The surface this binder covers on bacterial cyclic pyranopterin monophosphate synthase centres on a helix bearing both hydrophobic and charged side chains, flanked by a loop and a strand. The binder is a 65-residue minibinder that meets it with two helices.

Target sequence: MIDVGAKKDTKRMAKARAFIKLNTQIIALIRGNKIPKGNVLEAARFAGILAAKNTAGIIPLCHNLPLNYVGVEFKIKENGVLIESEARCTGKTGVEMEALVACTVAALTIYDMCKMFAQDLEITGACLAEKRGGKSGIYRKKG

Starting binder: NQELADEEKRQDEMLAEIFKLAMDNYDKISKKQMDEILAMLLPFLYEGATEEEIRELHEKVKAMI

The predicted pose of the binder on its target:
């Protein structure tokens, strides 16, 4: 049994990333804003942020955290899209799951909006990239 | 407090409904209109909005369909 009641609120941050593999045809459609359901990256940003704010509703073991900030950014590569997320809060627990949910749901949204063009879409490399705050100090993923 | 957290959750659910309505009806909404909807939704999600502002956006989207 761990007593967390004595812990003080601290500022906490986490960054996560994921990658969605897309073929060159789909990349060209995204760059030209030609995907039928609209601007894929902006829709994915909305969906990712919304999901992060509701992480406790998606991951049953997570508690609801009031986030100070959630962001999702994209880098278009020749073979896919790199998705990078950041979450911040002031509280007694970290925000790693909120950051992970943000980037993974953004990736799923890209998947959903692009799936009519290919069957071999793949989401890979979902991981924690960085966290700060709490007892452990700073973590940064190597590579 | 709990009342503020419940209000924020309700507002997020209202924004999600607008997002879903727009995406389900993308073939009836121009690309320009879709871009405008997303440009309004994102600040509401980041910074919050009154329920009246959210309802106004919802009615605007319904009128596009």
């Amino acid at each position: 049994m761990i007593d967390v009641g004595a812990k003080k609120d601290t500022k906490r941050m986490a960054k996560a990333r994921a990658f969605i593999k897309l073929n060159t045809q789909i990349i060209a459609l995204i760059r030209g804003n030609k995907i039928p359901k609209g601007n894929v990256l902006e829709a994915a940003r909305f969906a990712g942020i919304l999901a992060a704010k509701n992480t406790a509703g998606i991951i049953p073991l997570c508690h609801n955290l009031p986030l100070n900030y959630v962001g999702v950014e994209f880098k278009i590569k020749e073979n896919g899209v790199l998705i990078e997320s950041e979450a911040r809060c002031t509280g007694k627990t970290g925000v790693e799951m909120e950051a992970l949910v943000a980037c993974t749901v953004a990736a799923l949204t890209i998947y959903d909006m692009c799936k009519m063009f290919a069957q071999d879409l793949e989401i890979t490399g979902a991981c924690l990239a960085e966290k700060r705050g709490g007892k452990s100090g700073i973590y940064r993923k190597k590579g | 407090n709990q009342e503020l957290a419940d209000e924020e959750k309700r507002q997020d659910e209202m924004l999600a409904e607008i997002f879903k309505l727009a995406m389900d009806n993308y073939d009836k909404i121009s690309k320009k209109q879709m871009d405008e909807i997303l440009a309004m939704l994102l600040p509401f999600l980041y910074e919050g909005a009154t329920e009246e502002e959210i309802r106004e956006l919802h009615e605007k989207v319904k009128a596009m369909i």

All structures and binding effects here are computed, not measured. Each trial edits the reference, the best design so far, beginning with the starting binder.

Problem: Leu45, on the binder's second helix, rests against target Phe46, Ile49, Leu50 and Lys53. Would Leu45Tyr make predicted binding worse or better?

Solution: Worse. Tyrosine keeps target Ile49 and hydrogen-bonds to Lys53, but loses Phe46 and Leu50, while contacts shift elsewhere. Leucine probably fits this hydrophobic patch more closely.

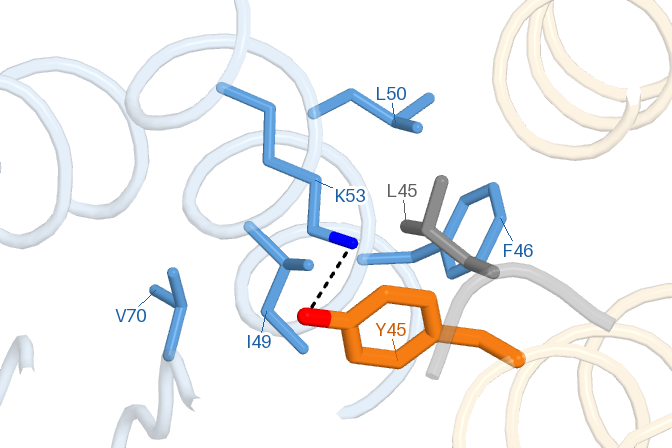
Leu45Tyr, with the old side chain gray, the new one orange, and target Phe46, Ile49, Leu50 and Lys53 blue. In every panel, a dashed line is a polar contact in that particular model; the discussion ignores those that don't recur across predictions.

Problem: Binder Leu38, also on the second helix, lies against target Glu42 and Ala43. If the reference acquires Leu38Asn, which way does predicted binding move?

Solution: Sharply downward. Asparagine only grazes target Glu42, suggesting that a small polar amide cannot replace leucine's hydrophobic bulk.

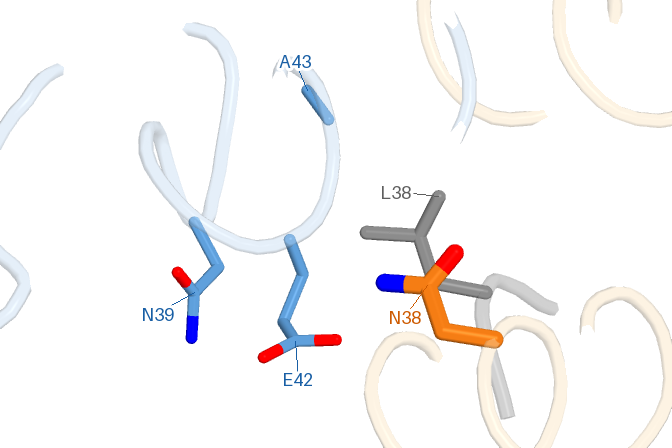
Leu38Asn beside target Asn39, Glu42 and Ala43.

Problem: Asp35, on the binder's second helix, lightly brushes target loop residues Asn33 and Asn39. What's the verdict on Asp35Tyr?

Solution: Unfavourable, with much weaker predicted binding. Tyrosine skims target Asn39, and binder Lys31 loses its hydrogen bond to the backbone of target Ile35. The bulky ring may disturb the fit against the loop.

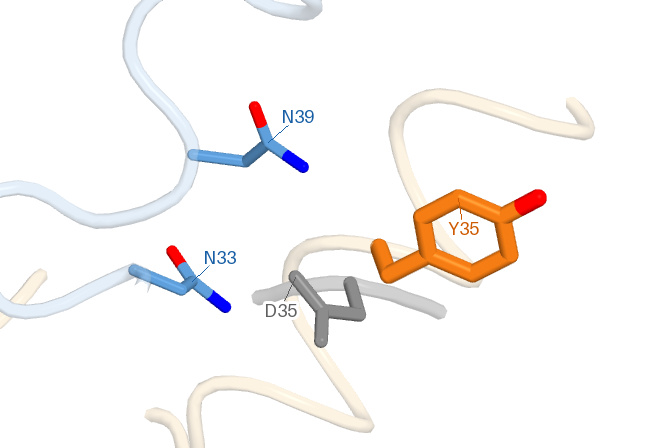
Asp35Tyr beside target Asn33 and Asn39.

Problem: True or false: Leu38Val, shortening the side chain that meets target Glu42 and Ala43, changes predicted binding very little.

Solution: False; it deteriorates. Valine keeps target Glu42 but loses Ala43, and binder Lys31 gives up its bond to target Ile35 while gaining packing against Asn33. Reach seems to matter alongside hydrophobicity.

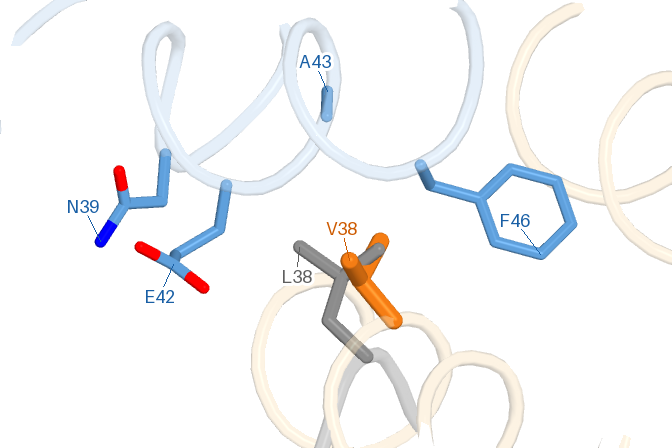
Leu38Val among target Asn39, Glu42, Ala43 and Phe46.

Problem: Tyr26, on the binder's first helix, leans on target Pro36 and Lys37. Would Tyr26His make predicted binding worse or better?

Solution: Neither, so the reference stands. Histidine keeps both contacts and hydrogen-bonds to the backbone of target Pro36. Another flat ring apparently serves about as well.

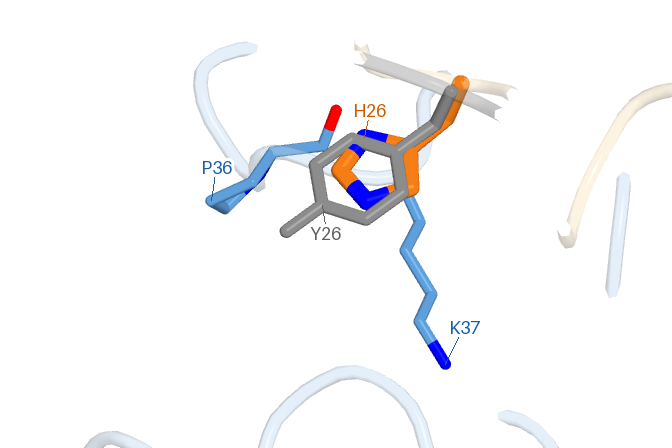
Tyr26His beside target Pro36 and Lys37.

Problem: Leu38Lys puts a positive charge where leucine meets target Glu42 and Ala43. Which direction would predicted binding take?

Solution: Steeply downward. No reliable bound arrangement emerges, so there are no contacts to interpret. Burying a charge may cost more than any attraction to target Glu42 repays.

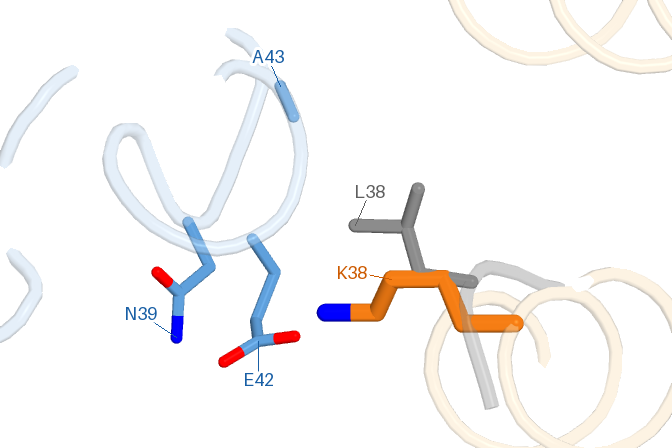
Leu38Lys with target Asn39, Glu42 and Ala43.

Problem: What's the verdict on Asp35Thr, which removes the binder carboxylate near target Asn33 and Asn39?

Solution: Unfavourable: predicted binding is far weaker. Threonine makes no lasting target contact. With both large and small replacements faring badly, the carboxylate itself may matter.

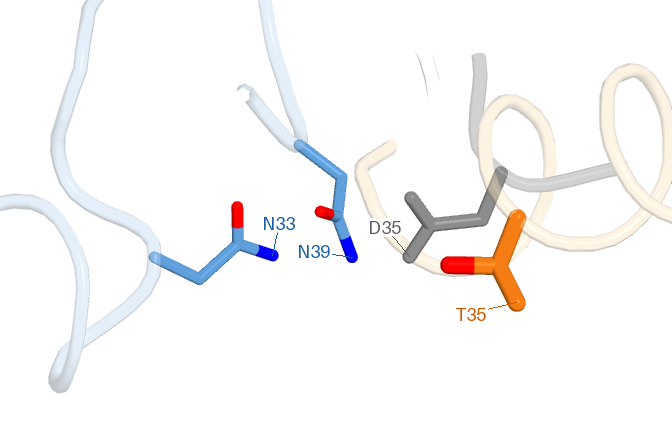
Asp35Thr with target Asn33 and Asn39.

Problem: Lys31, on the binder's second helix, hydrogen-bonds to the backbone of target Asn33 and Ile35. True or false: Lys31His changes predicted binding very little.

Solution: False; it improves, and His31 joins the reference. Histidine keeps both bonds, adds another to the backbone of target Pro36 and rests against Lys34. A rigid polar ring may hold this loop better than a flexible chain.

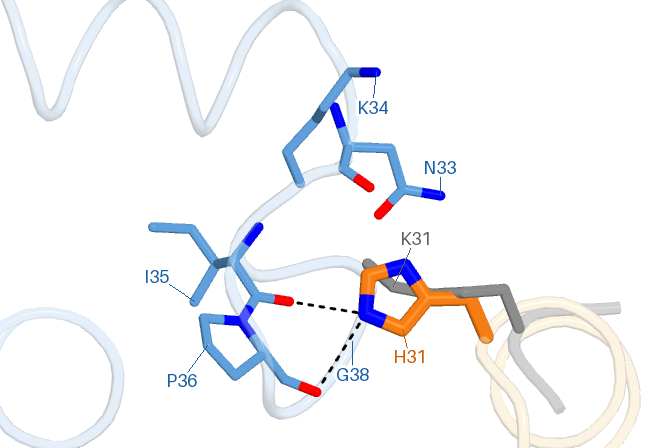
Lys31His beside target Asn33, Lys34, Ile35 and Pro36.

Problem: Binder Asp27, on the first helix, has no persistent target contact, while Leu42, on the second, touches target Arg45 and Phe46. Would Asp27Lys/Leu42Ile make predicted binding worse or better?

Solution: Better, and both edits carry forward. Binder Lys27 remains unengaged, while Ile42 adds target Glu42. Binder Glu8 and Leu15 gain packing against target Lys53 and Phe46, respectively. A closer fit is plausible, but neither edit can be credited alone.

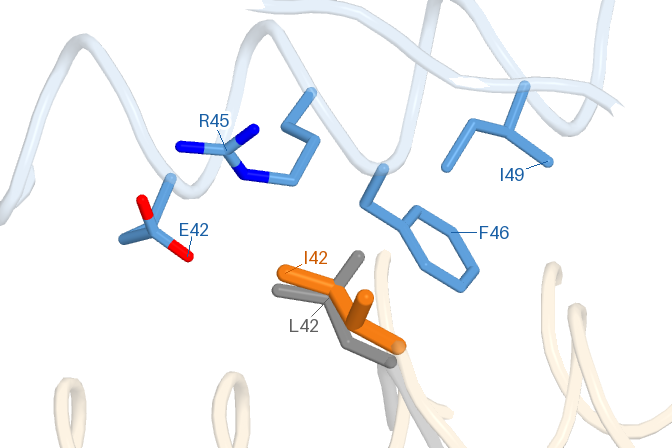
Leu42Ile among target Glu42, Arg45, Phe46 and Ile49.

Problem: On the binder's second helix, Ile42 touches target Glu42, Arg45 and Phe46, and binder Tyr46 touches target Ile49 and Gly71. Where would Ile42Val/Tyr46Trp move predicted binding?

Solution: Probably nowhere, and neither edit is kept. Valine loses target Glu42, while tryptophan shifts to target Leu67, Asn68 and Tyr69. The effects may cancel, or both may be small.

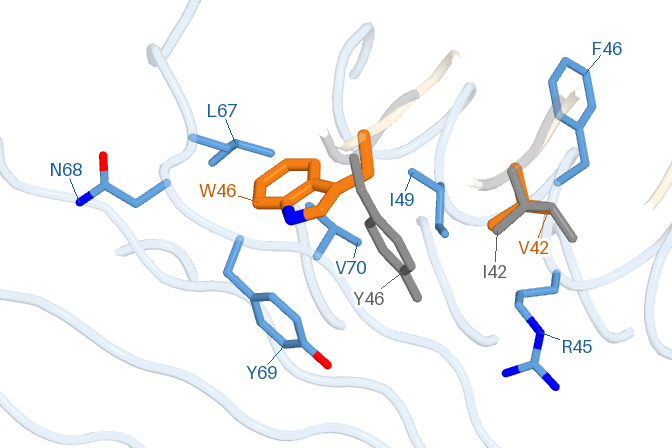
Ile42Val/Tyr46Trp with target Arg45, Phe46, Ile49, Leu67, Asn68 and Tyr69.

Problem: Ala16, on the binder's first helix, touches target Leu50. What's the verdict on Ala16Lys?

Solution: Neutral. Predicted binding is about unchanged, and alanine stays. Lysine still meets target Leu50, perhaps through its hydrocarbon stem, leaving the charge in water.

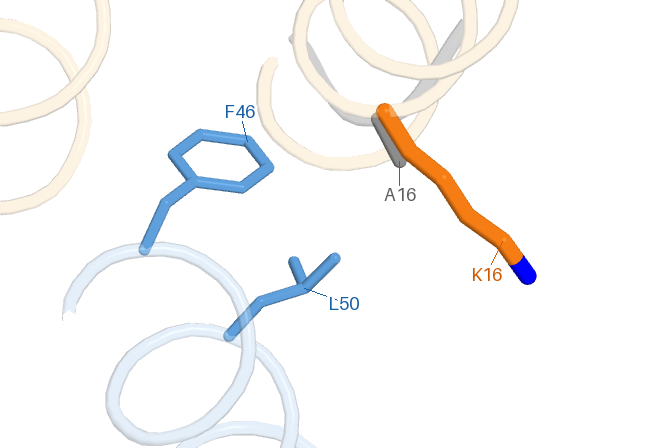
Ala16Lys beside target Phe46 and Leu50.

Problem: Neighbouring binder Leu15 sits against target Phe46. True or false: Leu15Gln changes predicted binding very little.

Solution: False; it weakens. Glutamine still touches target Phe46, so the contacts alone don't explain this. An amide may be a poorer partner for that hydrophobic ring.

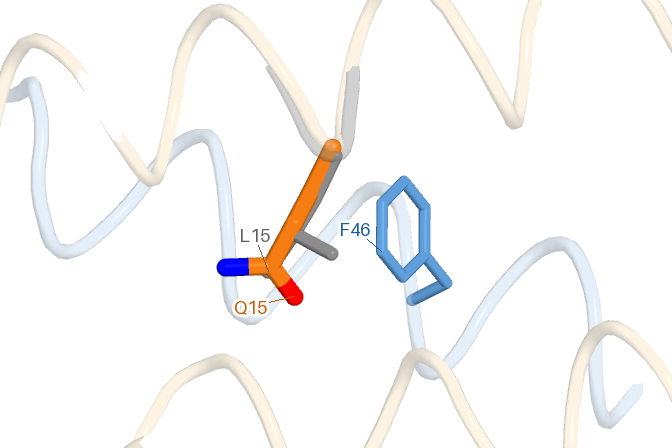
Leu15Gln beside target Phe46.

Problem: On the binder's first helix, Lys9 has no regular target partner, and Tyr26 rests on target Pro36 and Lys37. Would Lys9Ser/Tyr26Gln make predicted binding worse or better?

Solution: Far worse, and the binder cannot be placed with confidence. Losing the ring against the loop is a plausible cause, though the two edits aren't separated.

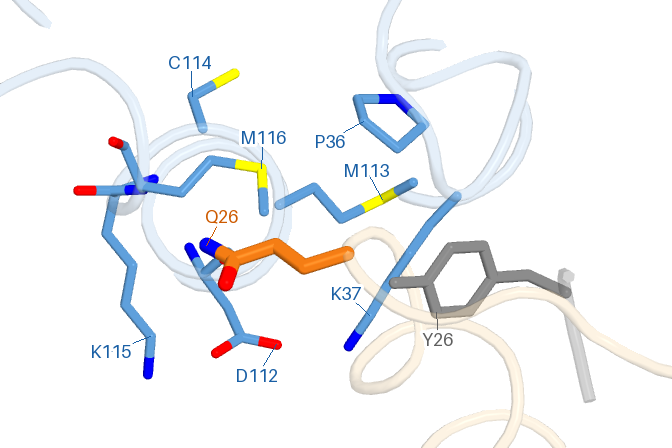
Tyr26Gln, overlaid on the reference's pose, with target Pro36, Lys37 and Met113.

Problem: Binder Tyr26 meets target Pro36 and Lys37, and binder Tyr46 meets target Ile49 and Gly71. If the reference acquires Tyr26Leu/Tyr46Leu, which way does predicted binding go?

Solution: A long way down. Leu26 keeps only target Lys37, binder Leu46 keeps only target Ile49, and binder Leu15 loses target Phe46. Thinner packing at several places probably adds up.

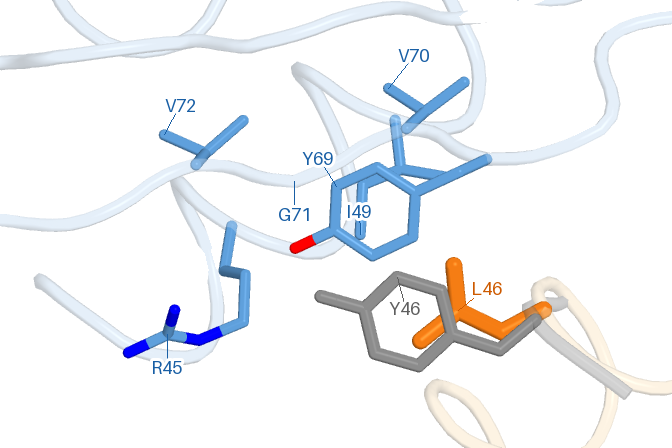
Tyr46Leu with target Ile49, Val70 and Gly71.

Problem: What's the verdict on Tyr46Gln, which swaps the ring against target Ile49 and Gly71 for an amide?

Solution: Favourable: predicted binding improves, and Gln46 enters the reference. Glutamine keeps target Ile49 and hydrogen-bonds to the backbone of Val70. That bond to the strand probably outweighs the lost Gly71 contact.

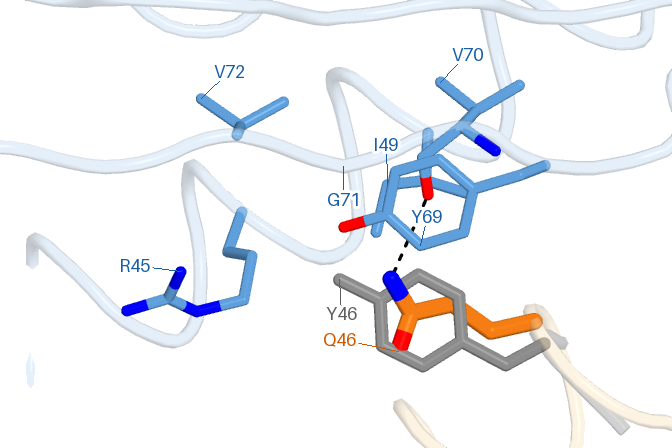
Tyr46Gln with target Ile49, Val70 and Gly71.

Problem: Met23, on the binder's first helix, grazes target Lys37, Ala43 and Met113, while binder Asp35 now hydrogen-bonds to target Asn33 and Asn39. True or false: Met23Arg/Asp35Met changes predicted binding very little.

Solution: False; it deteriorates greatly, despite extra packing elsewhere. Arginine finds no stable partner, and binder Met35 trades the hydrogen bonds for packing against target Asn39 and Glu42. This fits a need for aspartate, though arginine may contribute.

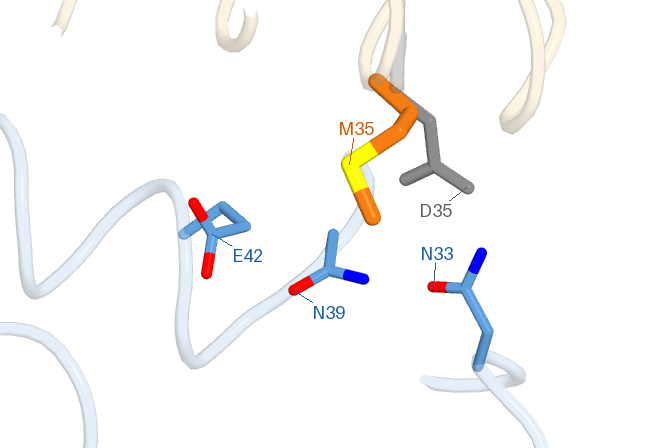
Asp35Met beside target Asn33, Asn39 and Glu42.

Problem: Would Tyr26Leu alone, replacing the ring against target Pro36 and Lys37, make predicted binding worse or better?

Solution: Worse. Leucine keeps target Lys37 but loses Pro36, and binder His31 loses its hydrogen bond to that proline's backbone. A flat ring, whether tyrosine or histidine, seems to help seat the loop.

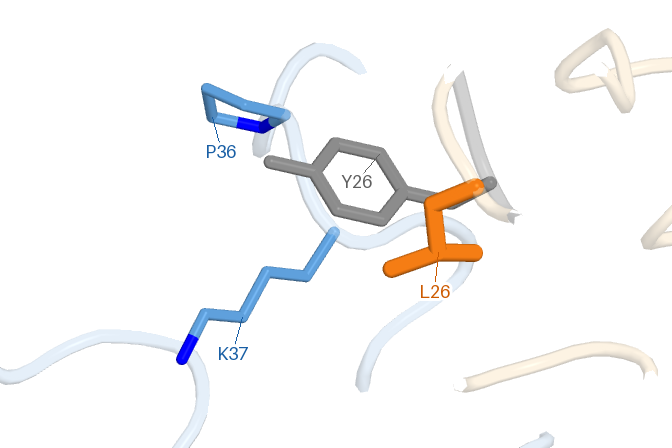
Tyr26Leu beside target Pro36 and Lys37.

The best design overall carries Asp27Lys/Lys31His/Leu42Ile/Tyr46Gln. It is predicted to bind far better than the starting binder, with a confidently modelled interface.

Final binder: NQELADEEKRQDEMLAEIFKLAMDNYKKISHKQMDEILAMLIPFLQEGATEEEIRELHEKVKAMI

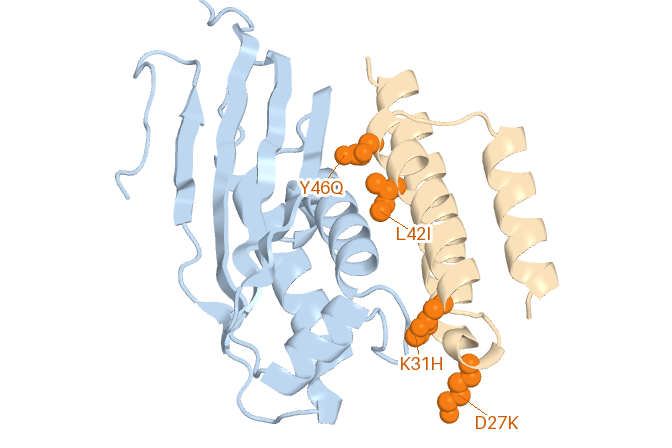
The final complex, with the target pale blue, the binder pale orange and the changed side chains as orange spheres.

What does this target want? Along its helix, the predictions favour closely fitting hydrophobic side chains. Binder Leu15, Phe19, Leu41, Ile42 and Leu45 surround target Phe46, while binder Leu38 covers target Glu42 and Ala43. Binder Glu8 and Asp12, never edited, form salt bridges with target Lys53.

At the flanks, they favour hydrogen bonds and a flat ring. The target's loop is best served by binder His31, Asp35 and tyrosine or histidine at position 26, and its strand by binder Gln46 reaching the backbone.

The predictions argue against shortening binder Leu38 or making it polar, putting glutamine at binder position 15 or tyrosine at 45, removing the ring at 26, and replacing Asp35.